The target was a YdhG-like domain-containing protein, possibly a single domain of a longer chain. Its binding site brought together a helix, several strands and the loops between them. The binder was a 71-residue miniprotein. All structures and binding effects described here were predicted from modelled interfaces, and none was measured.

Target sequence: MGKSVHDLLYDIRQLGEMQFRIIEAVRAVTMETIAPLEEEVKYGGILFTSGVQFGGVFAYKEHVSVEFSQGAKLDDRYGLLEGTGKGRRHLKLRSLSDISAKKLAFYLPLALQAARNCA

Starting binder: GPTAAEVAELERLLSELERALDDQPTSKEAFLALMKEAKALLKRINISARRRRVYNMWVEFVEYRGRDYDD

A model of the two together, with the target as the first chain:
């Protein structure tokens, strides 16, 4: 039986209030930007699906990582994506202001498009 | 005590794994060896259930990211 998003968020809050607030804000931006959106707890984080799985959000020691399954194939005009895999790229968020500064809302629909093109 | 030392070692392994994924790539074999060591330590370490859930969350994330070596 899988852990609920609510149960995962409880655990993340024990890690740190900042990580909790950042993940909640990432979820809010993703829900505002992508419709329909499905969330699944897996790999210790939240995976995002809209017809296809396109990314996820994970709390780590000192940051929150937003992962894009096919981030290597999207138009990274701002050059902000990190990662060395064939497909996966990520944004490291260390504060609430990083959500805007690292252009999360710009990348999310591109990440979904890239994932759909590979489906 | 021994638990404090084991916690410090687990955190060192997780930091080394993160660097391997971000800054200082290593071989797939070396990455998997570090992952195996971290998972084994987490299984034997004597910590609260709450701390174990947090560490397991991080281990699972690093393992998920480590699939980049499979490409």

On the target, the helix presented Leu8, Asp11, Ile12 and Leu15. The aromatic rings of Tyr43, Phe58 and Tyr60 lay in the strands and loops, along with Lys61, Glu67, His90 and Lys92, and a glycine-rich loop ran from Gly83 to Arg88. The binder met this surface mainly with its third helix, assisted by its first. Each candidate carried edits to the binder and was compared with the reference, the best design up to that point.

With R67A, predicted engagement with the target faded, and the starting design remained the reference. The binder's Arg67 had rested against the target's Tyr43 and hydrogen-bonded to it, whereas alanine only grazed the target's Arg88. Next door, binder Asp68 lost its salt bridge to Arg88, though it gained contact with Lys86. A methyl group was probably too small to support this end of the interface.

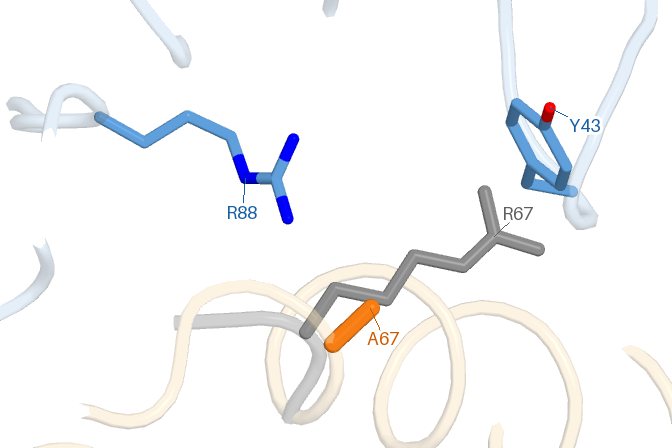
R67A beside target Tyr43 and Arg88, with the old side chain in gray, the new one in orange and the target's residues in blue. In every panel, a dashed line is a polar contact in that particular model; a bond that most other predictions lack is treated as absent in the text.

The F61S candidate was predicted to bind better and became the reference. In the third helix, Phe61 had lain against the target's Phe58, Tyr60, Ser65 and Glu67. Serine gave up Ser65 and Glu67 but stayed against both rings, kept the backbone hydrogen bond with target Tyr43 and added a hydrogen bond to Tyr60. An aromatic surface does not always need an aromatic partner: a small polar side chain may have fitted more comfortably where the helix came so close to the target's backbone.

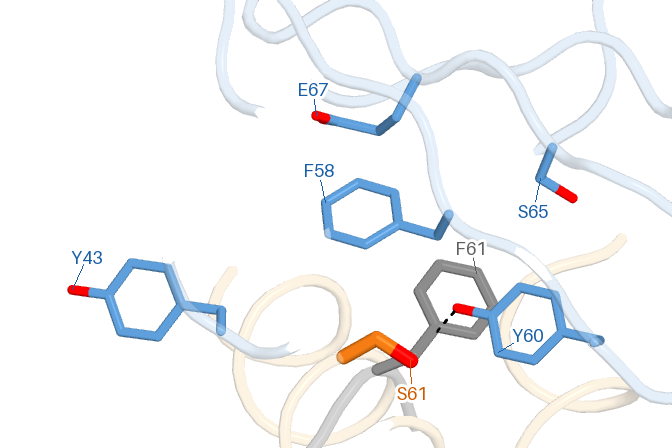
F61S among target Tyr43, Phe58, Tyr60, Ser65 and Glu67.

W58K fell far below the reference in predicted binding and was set aside. The binder's Trp58 had packed against the target's Tyr60 and Lys61, while lysine touched Leu15 instead, and the hydrogen bond from binder Ser61 to Tyr60 disappeared. A thin, flexible chain presumably could not replace the broad face of the indole, and its positive charge was a poor match for a site containing Lys61.

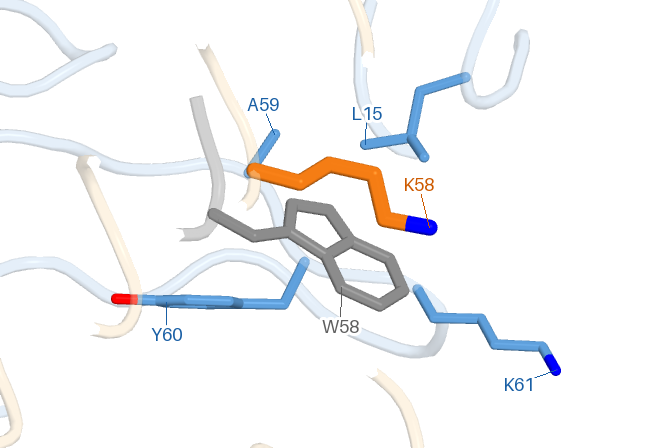
W58K with target Leu15, Ala59, Tyr60 and Lys61.

L21M decreased the binder's predicted affinity and was not kept. Leu21, in the first helix, had only brushed the target's Gly83, Thr84 and His90, and methionine made no lasting contact. Elsewhere, the salt bridge from binder Glu11 to target Lys61 was lost. The effect was probably indirect, perhaps a change in how the binder's helices sat together.

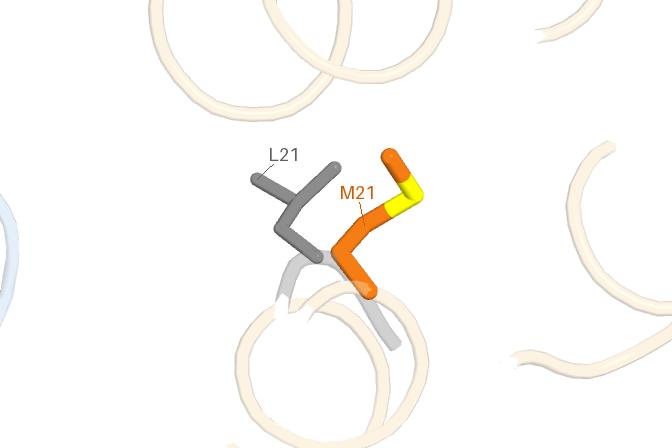
L21M, with the old binder superimposed on the new pose and no target residue near enough to be drawn.

The modelled hold of W58R+Y64L was far looser than that of the reference, and both edits were discarded. At binder position 58, arginine lost the target's Tyr60 and brought its positive charge close to Lys61. The binder's Tyr64 had packed against target Tyr43, Leu47, Phe58 and Arg88 and hydrogen-bonded to Gln53; leucine, shorter and without a hydroxyl, reached only Tyr43 and Phe58. Either loss could have mattered, although the first echoed W58K.

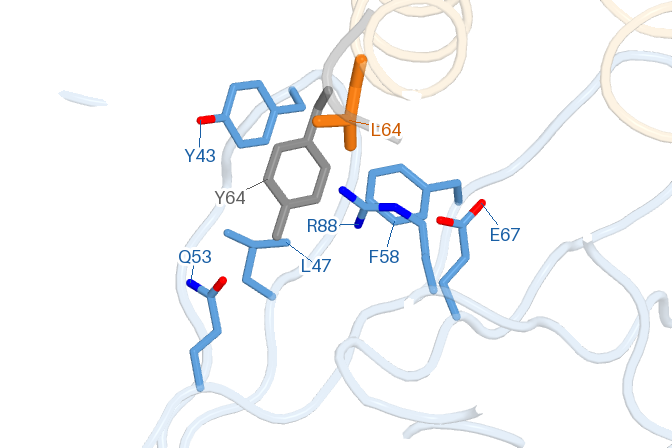
Y64L among target Tyr43, Leu47, Gln53, Phe58, Glu67 and Arg88.

Following L21V+S27T+S61H, the binder was expected to bind far more weakly, so the reference stood. Neither Val21 nor the loop residue Thr27 made steady contact with the target. His61 preserved serine's packing on target Phe58 and Tyr60 and its hydrogen bond to Tyr60, but lost the backbone hydrogen bond with Tyr43. A ring may again have been too bulky here, though the combined edits left the cause uncertain.

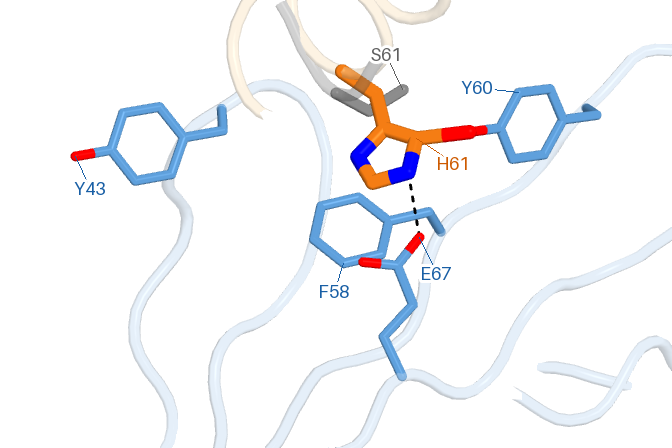
S61H with target Tyr43, Phe58, Tyr60 and Glu67.

With L21V alone, predicted engagement weakened, and the edit was dropped. Valine lost leucine's glancing contacts, while binder Arg65 traded its contacts with target Phe58 and His90 for a salt bridge to Glu67. Since both methionine and valine fared worse, leucine's particular shape seemed to matter, possibly within the binder itself. The decline was smaller than in the preceding candidate, suggesting that S27T, S61H or both had added to that loss.

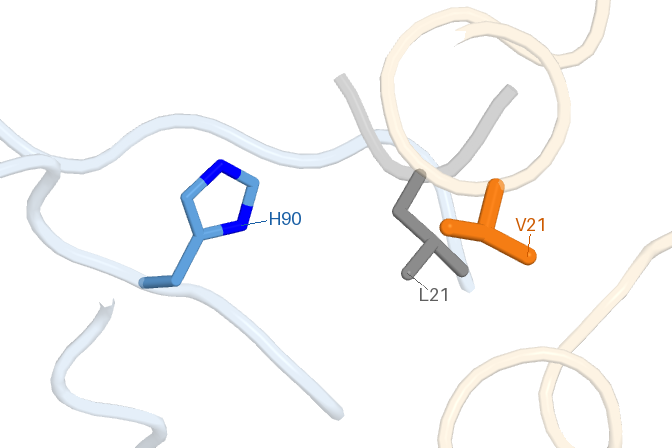
L21V near target His90.

The D68T candidate was predicted to bind far worse and was rejected. Near the end of the third helix, Asp68 had formed a salt bridge with the target's Arg88 and hydrogen bonds to the backbone of Lys86, Gly87 and Arg88. Threonine merely rested against Gly85. A carboxylate can accept hydrogen bonds from successive backbone amides while pairing with a nearby positive charge, which likely explains why a neutral hydroxyl was no substitute.

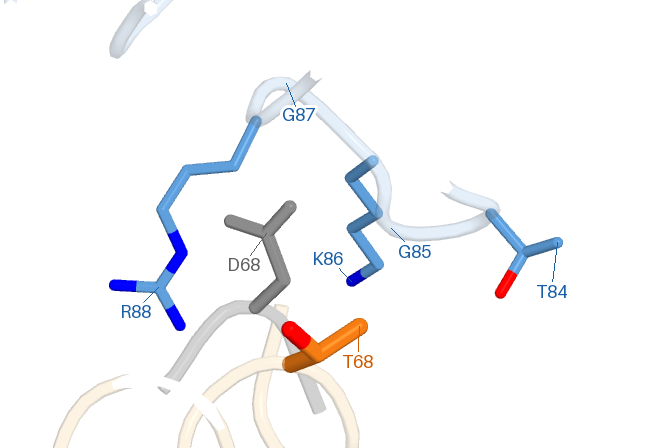
D68T against the target loop of Thr84, Gly85, Lys86, Gly87 and Arg88.

E60V greatly underperformed the reference in the predictions and was not carried forward. The binder's Glu60 had packed on the target's Tyr43 and hydrogen-bonded to the backbone of Gly44. Valine kept the packing but had no polar group for the bond. Glycine leaves its backbone accessible, and reaching it appeared to be an important part of the glutamate's role.

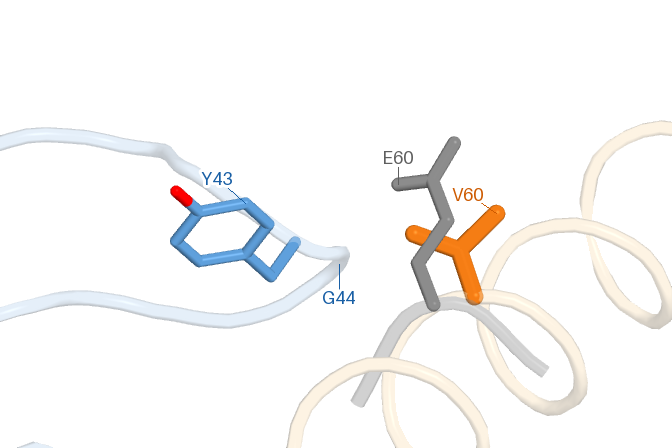
E60V beside target Tyr43 and Gly44.

Q24R+M57V increased predicted affinity, and this candidate became the reference. In a binder loop, Gln24 had scarcely reached the target's Thr84, whereas the longer arginine packed against it and formed a hydrogen bond. In the third helix, Met57 had pressed on target Leu8, Asp11, Ile12 and Gly44, which valine touched only lightly. Meanwhile, binder Val54 gained contact with target Asp11 and Gln14, and binder Glu60 with Gly44. The smaller residue may have let its neighbours settle closer, but neither edit was tested alone.

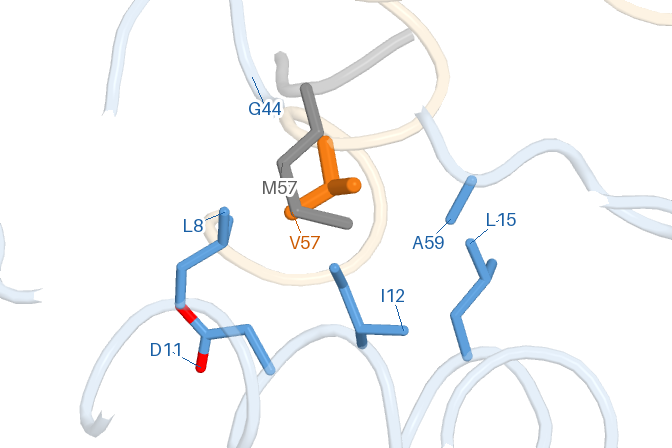
M57V facing target Leu8, Asp11, Ile12, Leu15, Gly44 and Ala59.

The modelled hold of R67Y was about as firm as that of the reference, which stayed in place. In this reference, binder Arg67 packed on the target's Tyr43 without a hydrogen bond, and tyrosine made only light contact with Tyr43 and Arg88. Together with R67A, this suggested that size mattered more than charge here, although the two edits were made in different backgrounds.

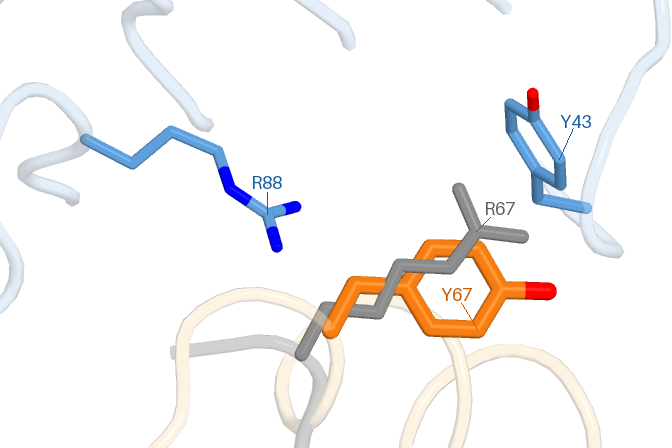
R67Y near target Tyr43 and Arg88.

Following R65A, the binder was expected to bind about as strongly as before, and the edit was not adopted. Arg65 had packed on the target's His90 and made a hydrogen bond through its own backbone to Arg88; alanine just skimmed target Tyr60 and Arg88. The arginine's partners had shifted from one candidate to another, consistent with a side chain that lay in the interface but contributed little.

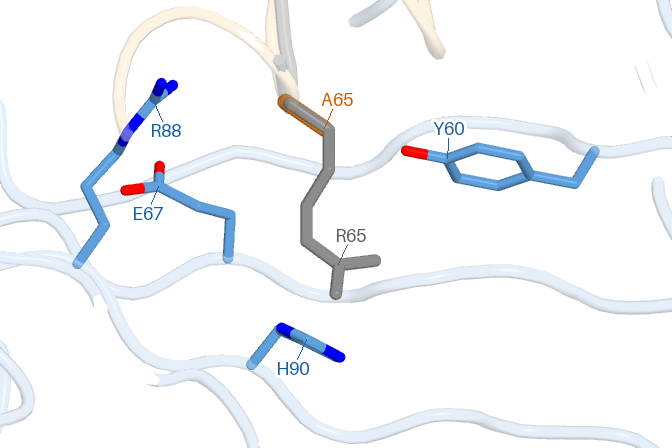
R65A with target Tyr60, Glu67, Arg88 and His90.

With N56Q+V62L, predicted engagement fell sharply, and the reference was retained. Binder position 56 had no steady target contact in either form, and Leu62 packed on the target's Tyr60 as Val62 had. Along the same helix, however, Val54 lost contact with target Asp11, Trp58 with Leu15, and Glu60 with Gly44. The larger leucine might have nudged the helix out of place, but the contacts of the edited residues did not themselves explain the result.

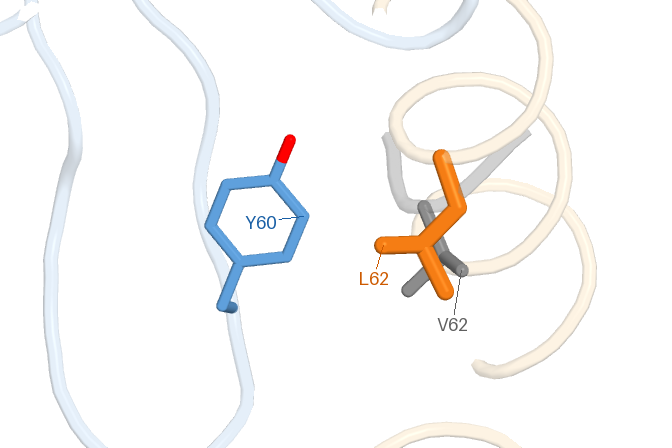
V62L against target Tyr60.

The V57M+R65V candidate was predicted to bind worse and was dropped. The restored methionine packed on the target's Leu8, Asp11, Ile12, Leu15 and Gly44, and Val65 lay against target Glu67 and Arg88 in place of His90. Yet binder Val54 lost Asp11 and Gln14, the very contacts it had gained when Met57 was shortened. This fitted the idea that bulk at position 57 held neighbouring residues away, though Val65 could also have been responsible.

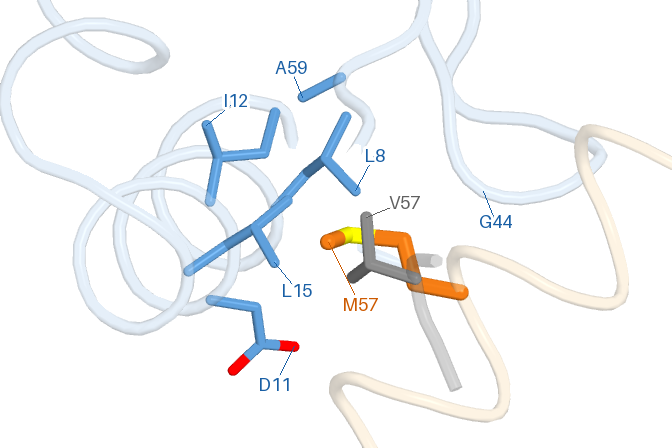
V57M facing target Leu8, Asp11, Ile12, Leu15, Gly44 and Ala59.

E60L+S61V underperformed the reference in predicted binding and was set aside. Binder Leu60 kept the packing on target Tyr43 and Gly44 but, like valine earlier, lost the hydrogen bond to Gly44. Binder Val61 packed on target Gly44, Phe58 and Tyr60 and made a backbone hydrogen bond with Tyr43, while serine's bonds to Ala59 and Tyr60 vanished. The binder's Trp58 and Val62 also came away from Tyr60. Added nonpolar contact apparently did not repay these losses.

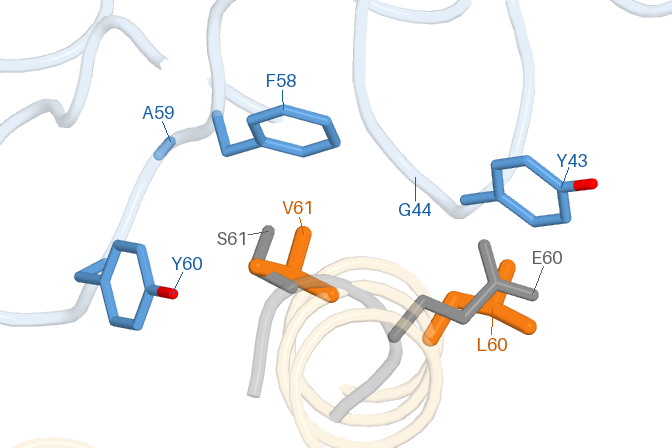
E60L+S61V among target Tyr43, Gly44, Phe58, Ala59 and Tyr60.

D71Y lowered predicted affinity and was not kept. The binder's C-terminal Asp71 had rested against the target's Lys86, and tyrosine touched both Lys86 and Gly85. The extra contact came at the price of a negative charge beside a positively charged loop. That charge may have been the more useful feature, even though Asp71 had formed no salt bridge.

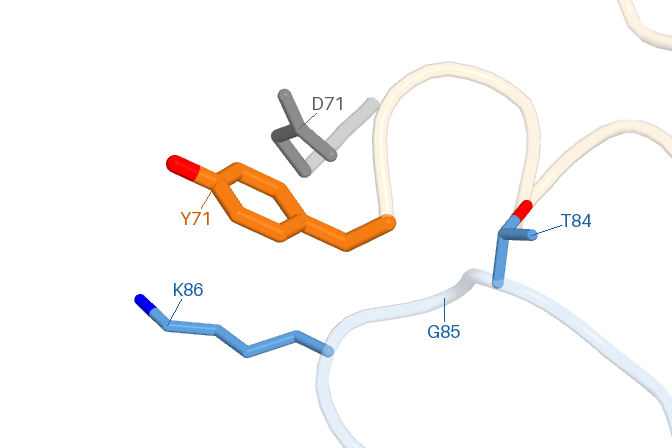
D71Y near target Thr84, Gly85 and Lys86.

The modelled hold of T3V+L17A+D23K was firmer, and this candidate became the reference. Positions 3 and 17 in the first helix and position 23 in the following loop made no steady target contact before or after. Elsewhere in that helix, Glu11 regained its salt bridge to target Lys61, and Glu18 gained a salt bridge to Lys92 and a hydrogen bond to His63, while binder Arg24 lost its bond to Thr84. The edits may have repositioned the first helix, but no single one could be credited.

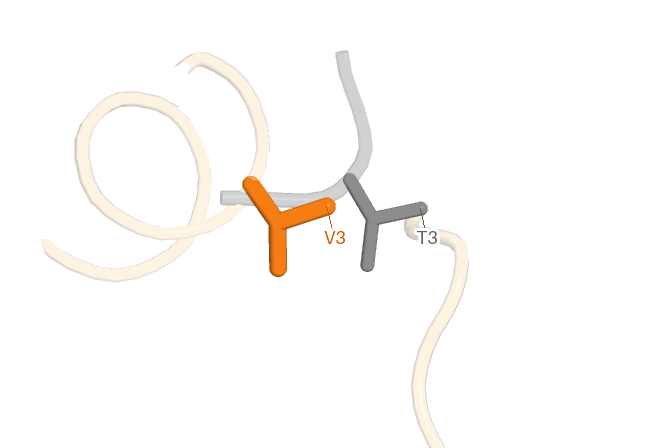
T3V, with no target residue close enough to be drawn.

This last reference was the best design overall. It carried T3V+L17A+D23K+Q24R+M57V+F61S, had a confidently modelled interface and was predicted to bind far better than the starting binder.

Final binder: GPVAAEVAELERLLSEAERALDKRPTSKEAFLALMKEAKALLKRINISARRRRVYNVWVESVEYRGRDYDD

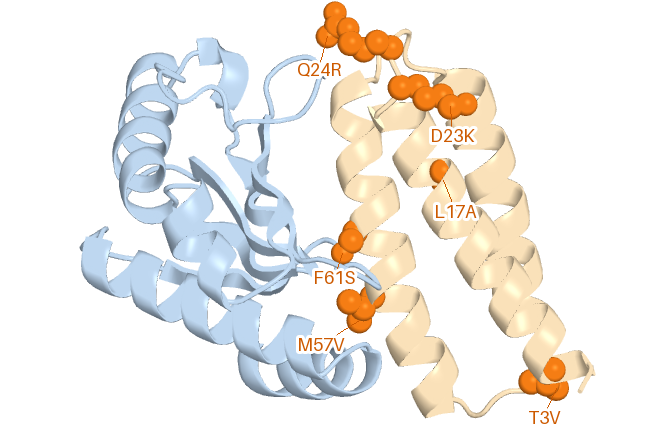
The final complex, with the target in pale blue, the binder in pale orange and the side chains that differ from the start as orange spheres.

The predictions favored a binder whose third helix combined aromatic packing with polar groups directed at the target's backbone. The clearest requirements were tryptophan at position 58, against target Tyr60 and Lys61; glutamate at 60, reaching the backbone of Gly44; and aspartate at 68, holding the loop from Lys86 to Arg88. Small, polar serine suited position 61 better than phenylalanine. Valine at 57 and 62 and tyrosine at 64 were also favored, on the weaker evidence of combined edits. Position 67 seemed to need a large side chain, whereas 65 tolerated alanine. In the final model, the first helix added Glu11, Glu18 and Asp22 opposite the target's Lys61 and Lys92.

The predictions disfavored a positive charge in place of Trp58, nonpolar replacements for Glu60, removal of the carboxylate at 68 or 71, and methionine or valine in place of Leu21. Extra bulk along the third helix called for caution, because broader contact by one residue could coincide with a poorer predicted fit for the whole.